The starting design was a 70-residue helical minibinder with no confidently predicted position on its target, an HTH merR-type domain-containing protein from Pleurocapsales. All structures and binding outcomes described here were estimated computationally, and none was measured.

Target sequence: MASLLIMGEAFFTSTEASKITGCSRRQLQYWRRQGVVVPTVNPGGKGRNVYYSESDLLILAVMEYLLSIGLNFDTSLTALNILMTKNLFLSAKSWTKDQTRLMFFLSLDNEEVRLENFNVELAKQKLEEGYPVIPFCCDRIYDKLQSNLKYFHQGQSDISCRENN

Starting binder: SDEVIKEVLEVLAQLDPDNEKVIEYKDDFLAMAEKYKGETDPKEREIALRFFRAILPMLRKLLEEERRNQ

Backbone model:
């Protein structure tokens, strides 16, 4: 497997992005085609490799998280688009925990998704009104991604140095 | 800014065309360079420049390895 280890404003192949985020390569391809996460380099994939930026990896990690907690694809995409509209992930390094602790409110038929700052009293009120409430911690997803990036870089170094086991 | 792209293209030109660590990606690097030359959108130009800055150290390392093996 060929790997492009890119320092600074890092870029990743689909294989690397898959390993780092836990998304399968088939999911990455499907999501690119659906416009869910468009890789920064060669988003059309016209006969060449695509490359994901670190920002793209964070968006992938969020989408993977939303699906992993049981949201269907359309609801997850709507939630992701709301998050992207607020530019929350572009400034994640500068946030306090209070600013990154959010909650989604869903209609029972999943036709409407709202995002609010996490607030226990508002969450109770919405639950009493019959809305599903999903707490969402941007900072935890970011921290997990940074940990995965660290392990990925360490694995690349260890593999290249190994000869006998 | 344009200097980093020039250096990438110079290193690519000096590498063995069949270098197995680069051959899979060489067309992508060349296509990005051509796109940068014709691109007027500042955001798209900056993406290309960041990409070239990221890969240049790796390319230099590969060229040193080729020269060491001669």
């Amino acid at each position: 497997m060929a790997s492009l280890l890119i320092m600074g404003e890092a870029f990743f192949t689909s294989t690397e992005a898959s390993k780092i985020t836990g998304c399968s390569r088939r999911q990455l391809q499907y999501w690119r085609r659906q416009g869910v996460v468009v890789p920064t380099v060669n988003p059309g994939g016209k006969g060449r490799n695509v490359y994901y930026s670190e920002s793209d990896l964070l968006i992938l990690a969020v989408m993977e998280y939303l699906l992993s907690i049981g949201l269907n694809f359309d609801t997850s995409l709507t939630a992701l688009n709301i998050l992207m509209t607020k530019n929350l992930f572009l400034s994640a390094k500068s946030w306090t925990k209070d600013q990154t602790r959010l909650m989604f409110f869903l209609s029972l038929d999943n036709e409407e998704v709202r995002l609010e700052n996490f607030n226990v009293e508002l969450a109770k009120q919405k639950l009493e009104e019959g809305y599903p409430v999903i707490p969402f911690c941007c900072d935890r997803i970011y921290d997990k991604l940074q940990s995965n990036l660290k392990y990925f870089h360490q694995g690349q170094s260890d593999i290249s140095c190994r000869e006998n086991n | 800014s344009d200097e980093v792209i020039k250096e990438v293209l110079e290193v690519l030109a000096q590498l063995d065309p069949d270098n197995e660590k680069v051959i899979e990606y060489k067309d992508d690097f060349l296509a990005m360079a051509e796109k940068y030359k014709g691109e007027t959108d500042p955001k798209e130009r900056e993406i290309a420049l960041r990409f070239f800055r990221a890969i240049l150290p790796m390319l230099r390392k590969l060229l040193e390895e080729e020269r060491r093996n001669q």

Each design introduced swaps into the best binder so far, termed the parent, and was compared with it.

## Design 1

Here Asp28Ile/Met58Asp lowered predicted binding. The swaps removed a charge from binder helix 2 and added one to helix 3. Neither parent nor variant had a reliable pose, so contacts could not explain the decline.

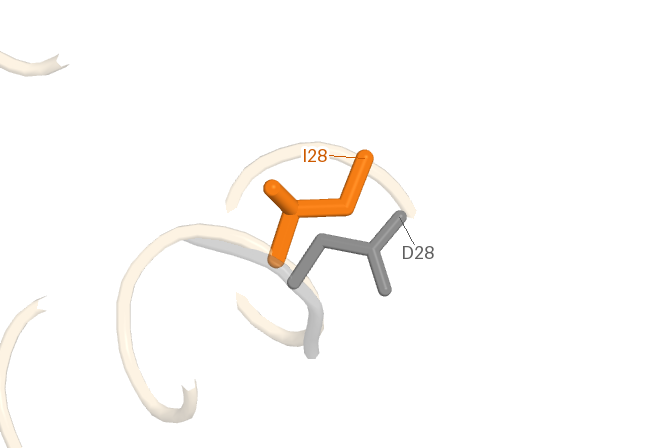
Asp28Ile, with the old binder overlaid on the new pose and no target residue near enough to draw; close-ups show old side chains in gray, new ones in orange and target residues in blue. Each close-up shows one of several predicted models, with close polar atoms joined by dashes; the text counts only contacts that most of the models share.

## Design 2

For Asp28Ser/Ala54Ile, predicted affinity was down. A small hydroxyl group replaced the acid on helix 2, and a branched hydrophobic side chain entered helix 3. The binder's placement remained too uncertain to suggest a cause.

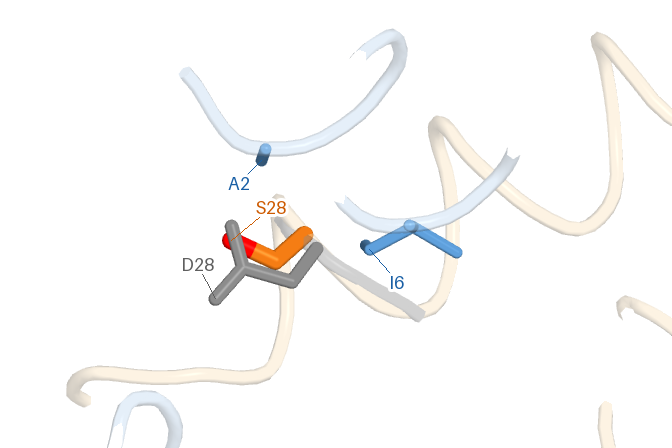
Asp28Ser near target Ala2 and Ile6, with the old binder overlaid on the new pose.

## Design 3

With Phe51Asp/Ala54Val, the modelled association seemed to deteriorate. Helix 3 exchanged an aromatic ring for a charge and gained a little bulk one turn away. Again no dependable pose emerged, and the starting design remained the parent.

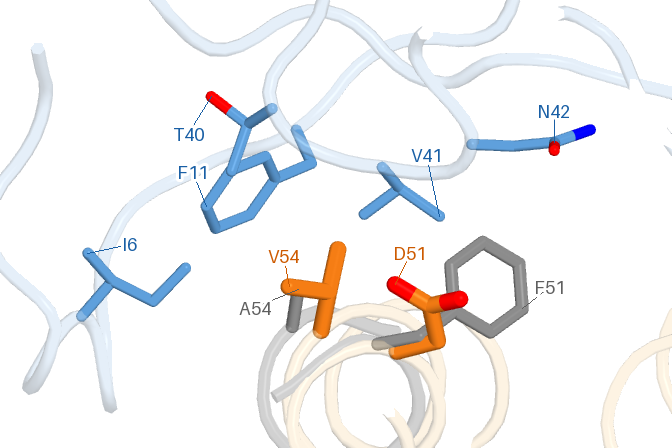
Phe51Asp/Ala54Val near target Ile6, Phe11, Thr40, Val41 and Asn42, with the old binder overlaid on the new pose.

## Design 4

Asp27Glu/Ala54Phe raised predicted binding, and both swaps were carried forward. A defined pose appeared, with binder Phe54 lying against target Ala10 and Phe11 while Glu27 only grazed target Arg48. The ring plausibly covered this hydrophobic patch better than alanine, isoleucine or valine could, although its effect was not isolated.

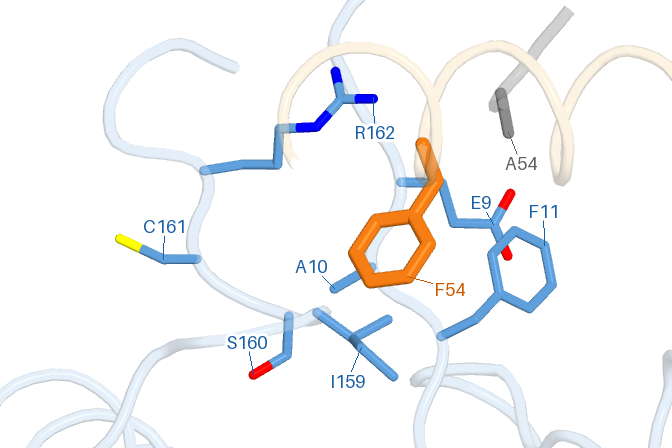
Ala54Phe beside target Glu9, Ala10, Phe11 and residues Ile159 to Arg162.

## Design 5

Predicted affinity fell sharply for Asp28His/Phe54Tyr. In the parent, binder Asp28 hydrogen-bonded to target Asn49 and Tyr51 and to the Asn49 backbone, while Phe54 rested on target Ala10 and Phe11. The variant had no reliable pose. Histidine may have fitted the polar site poorly, or the tyrosine hydroxyl may have been hard to bury.

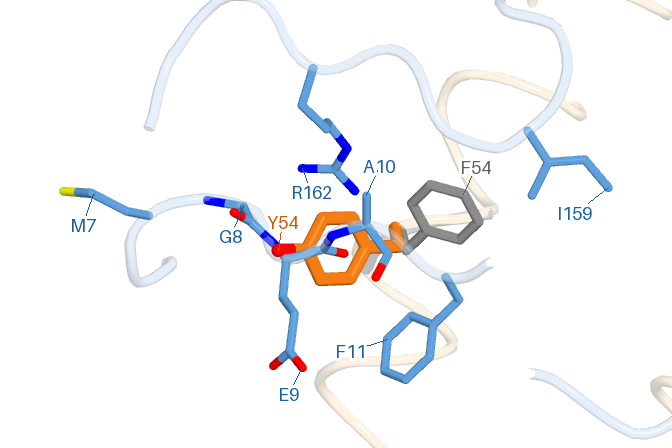
Phe54Tyr near target Met7 to Phe11, Ile159 and Arg162, with the variant overlaid on the parent's pose.

## Design 6

With Glu27Ile/Phe54Arg, the computed association appeared much weaker. Binder Glu27 had made only a glancing contact with target Arg48, whereas Phe54 had covered target Ala10 and Phe11. The pose became uncertain, perhaps because a charged arginine was ill suited to that nonpolar surface.

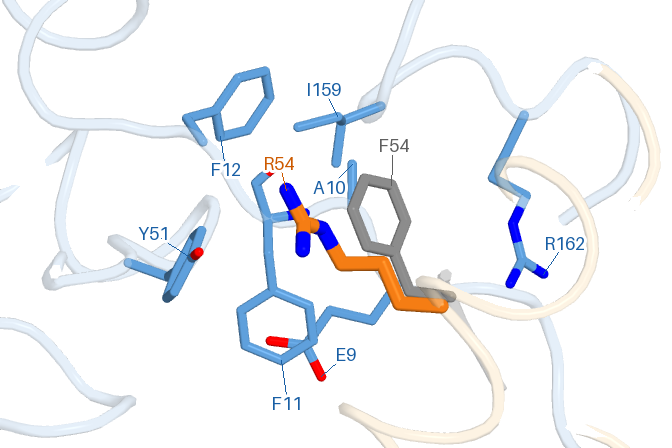
Phe54Arg near target Glu9 to Phe12, Tyr51, Ile159 and Arg162, with the variant overlaid on the parent's pose.

## Design 7

Here Ile23Glu/Pro57Arg greatly raised predicted binding, giving a new parent. Binder position 23 had no stable target contact before or after. Pro57 had none either, but Arg57 hydrogen-bonded to the backbone of target Glu9. As the pose shifted, binder Asp28, Ala31 and Met32 met target Pro43, and binder Tyr25 left target Thr13, Asn49 and Tyr51. Removing a proline may also have steadied helix 3, but these contributions could not be separated.

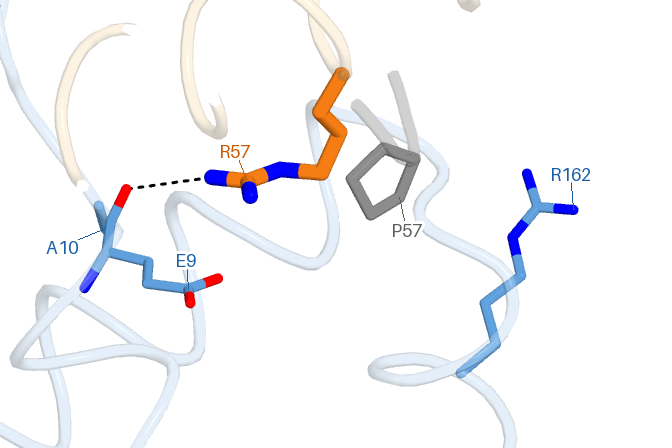
Pro57Arg beside target Glu9, Ala10 and Arg162.

## Design 8

For Asp28Gly/Phe54Met, predicted affinity was far down. Binder Asp28 had hydrogen-bonded to target Asn49 and Tyr51, and Phe54 had lain against target Phe11 and Tyr51. No trustworthy pose remained. Glycine offers no side chain for those bonds, and flexible methionine may have been a poor substitute for a flat ring.

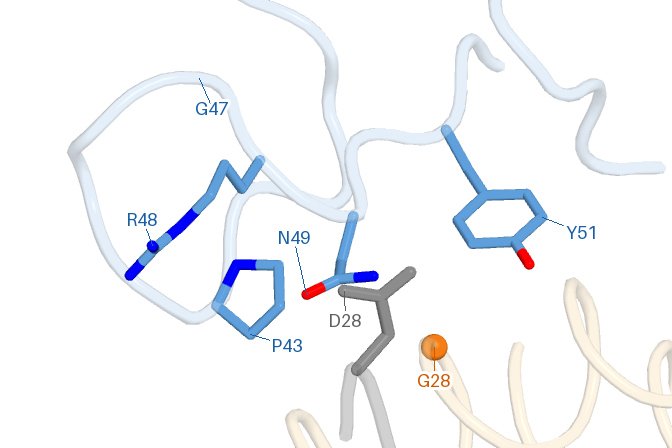
Asp28Gly near target Pro43, Gly47, Arg48, Asn49 and Tyr51.

## Design 9

With Phe54Ala/Arg57His, the modelled association seemed to deteriorate severely. The swaps removed the ring that met target Phe11 and Tyr51 and the arginine that reached the target Glu9 backbone. Either loss could have left the binder without a defined position.

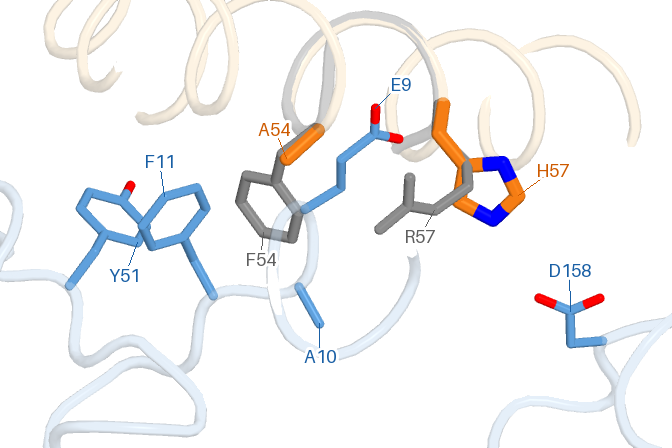
Phe54Ala/Arg57His near target Glu9, Ala10, Phe11, Tyr51 and Asp158, with the variant overlaid on the parent's pose.

## Design 10

Asp28Thr/Ala31Asn lowered predicted binding considerably. Binder Thr28 kept a hydrogen bond to target Asn49 and still touched target Tyr51, but no longer bonded to it. Asn31 merely brushed target Asn42 and Asn49. In the shifted pose, binder positions 28, 31 and 32 all left target Pro43, and a new bond from binder Glu27 to target Asn49 apparently did not compensate.

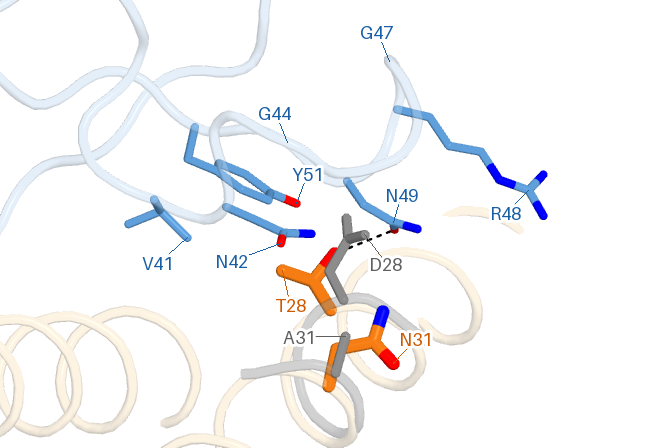
Asp28Thr/Ala31Asn among target Val41, Asn42, Gly44, Gly47, Arg48, Asn49 and Tyr51.

## Design 11

Predicted affinity dropped steeply for Val4Ile/Phe54Ala, and the pose could no longer be assigned. Binder Val4, on helix 1, had no stable target contact, and its swap was conservative. Losing the Phe54 ring from target Phe11 and Tyr51 was therefore the likelier cause.

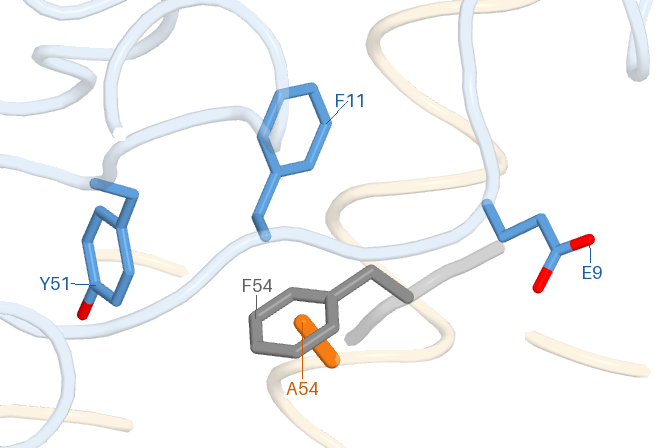
Phe54Ala near target Glu9, Phe11 and Tyr51.

## Design 12

With Asp28Ile/Lys61Tyr, the computed association appeared to worsen greatly. Binder Ile28 touched target Val41, Pro43, Asn49 and Tyr51 but could not form the aspartate's side-chain hydrogen bonds. Tyr61, replacing a lysine with no stable contact, reached target Met1 and bonded to target Ser160 and Glu163. The pose moved, and binder Lys35 lost its bond to the target Asn42 backbone. Broader contact seemed not to replace the polar pairing.

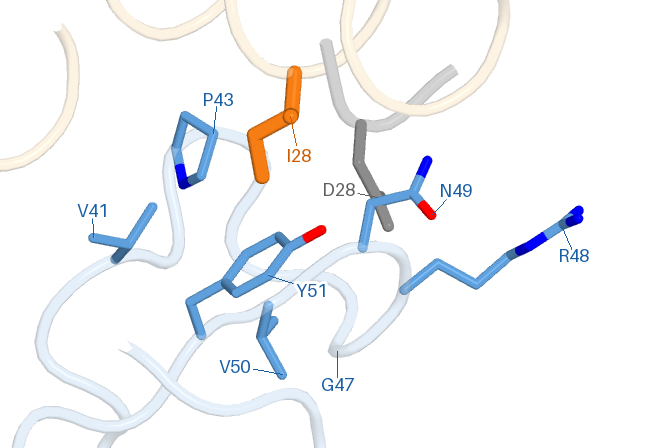
Asp28Ile among target Val41, Pro43 and residues Gly47 to Tyr51.

## Design 13

Here Asp28Glu/Arg50Glu sharply lowered predicted binding. Binder Glu28 retained the charge and the bond to target Asn49, but lost the bond to target Tyr51, suggesting that length mattered. Glu50 gave up the arginine's bond to the target Gly8 backbone and lay against target Glu9, where like charges may have repelled. The shift also separated binder Ile47 from target Thr40 and broke the bond from binder Arg57 to the target Glu9 backbone.

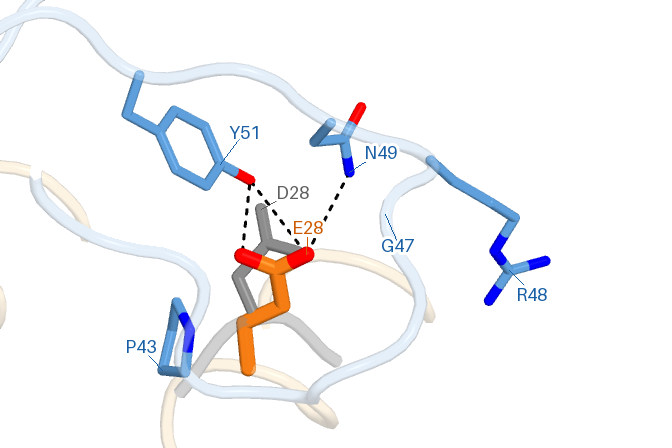
Asp28Glu beside target Pro43, Gly47, Arg48, Asn49 and Tyr51.

## Design 14

For Met32Gln/Asn69Arg, predicted affinity was up, and both swaps were kept. Binder Gln32 still met target Val41 but, unlike methionine, not target Pro43. Position 69 had no stable target contact in either form. In the new pose, binder Glu27 formed a salt bridge with target Arg48, and binder Glu24 bonded to target Asn49. These gains may have outweighed lost contacts with target Pro43 and the Asn42 backbone, although which swap moved the binder was unclear.

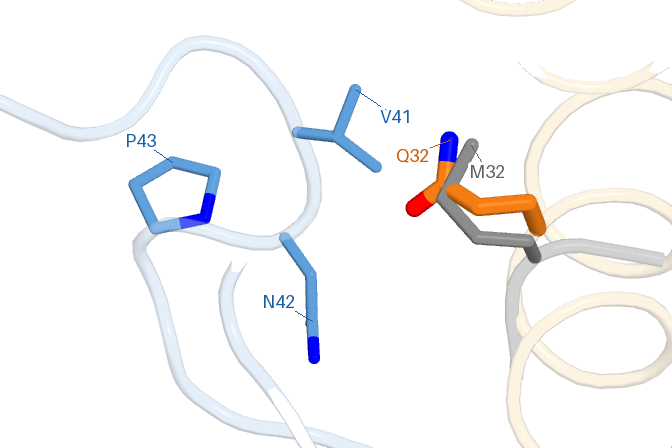
Met32Gln beside target Val41, Asn42 and Pro43.

## Design 15

With Lys21Glu/Glu24Asp, the modelled association seemed to deteriorate markedly. Binder position 21 made no stable target contact either way. The shorter Asp24 formed a salt bridge with target Arg48 but lost the bond to target Asn49. Binder Glu27 lost its own bridge to Arg48, and Asp28 its bond to that residue's backbone. Contacts with target Pro43 returned, suggesting they were worth less than the disrupted polar network.

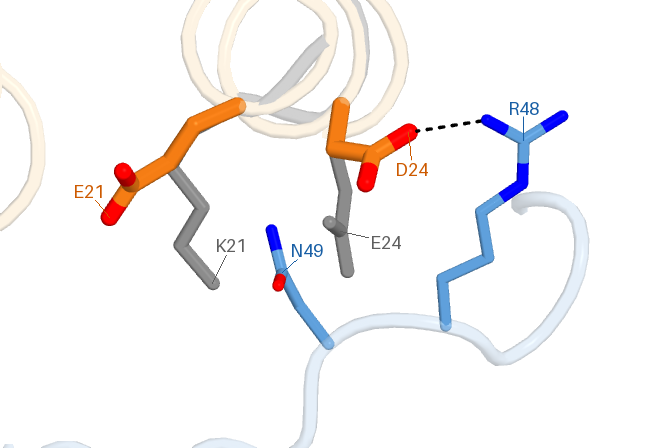
Lys21Glu/Glu24Asp with target Arg48 and Asn49, the old binder overlaid on the new pose.

## Design 16

Arg53Ile/Arg57Tyr kept predicted binding about steady, and the parent was retained. Binder position 53 had no stable target contact before or after. Tyr57 exchanged the arginine's bonds to the target Gly8 and Glu9 backbone for contact with target Met7, while the shifted pose pressed binder Asp28 against target Asn49. Those bonds thus appeared replaceable.

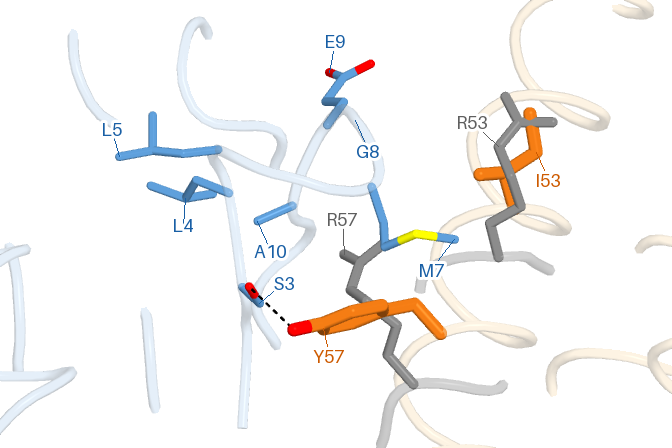
Arg53Ile/Arg57Tyr near target Ser3 to Leu5 and Met7 to Ala10.

## Final design and target preferences

Design 14 was the best overall, with a confidently modelled interface and far better predicted binding than the start. It carried Ile23Glu/Asp27Glu/Met32Gln/Ala54Phe/Pro57Arg/Asn69Arg.

Final binder: SDEVIKEVLEVLAQLDPDNEKVEEYKEDFLAQAEKYKGETDPKEREIALRFFRFILRMLRKLLEEERRRQ

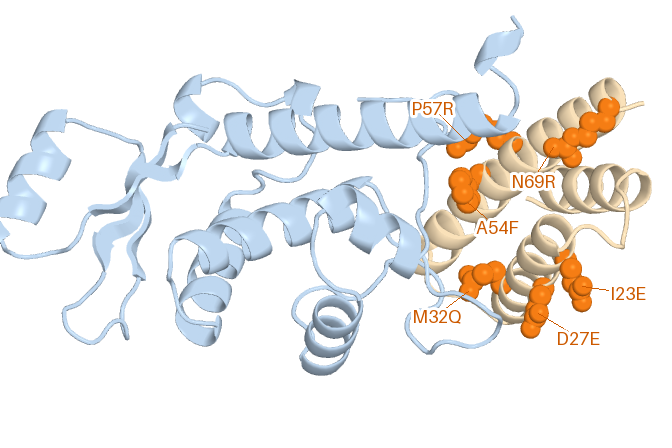
The final complex, with the target in pale blue, the binder in pale orange and side chains differing from the start as orange spheres.

The predictions favored a binder that gripped the target's loops with an aromatic patch and an acidic one. On binder helix 3, Phe54 covered target Ala10, Phe11 and Tyr51, and Phe51 met target Phe11, Val41 and Tyr51. Alongside them, binder Ile47 rested on target Thr40, and Arg50 formed a salt bridge with target Glu9. Position 57 accommodated arginine bonding to the target backbone or tyrosine lying against target Met7.

On binder helix 2, the predictions favored a short acid, Asp28, bonding to target Asn49, Tyr51 and the Arg48 and Asn49 backbone. The longer Glu24 and Glu27 reached target Asn49 and Arg48, respectively, while Gln32 touched target Val41.

Every swap was tested in a pair, so individual assignments remained inferences. Even so, all designs that replaced binder Asp28 or Phe54 had weaker predicted binding, including those with the close analogues glutamate and tyrosine. The predictions also argued against shortening binder Glu24, placing an acid at position 50, or giving up polar bonds for extra surface contact.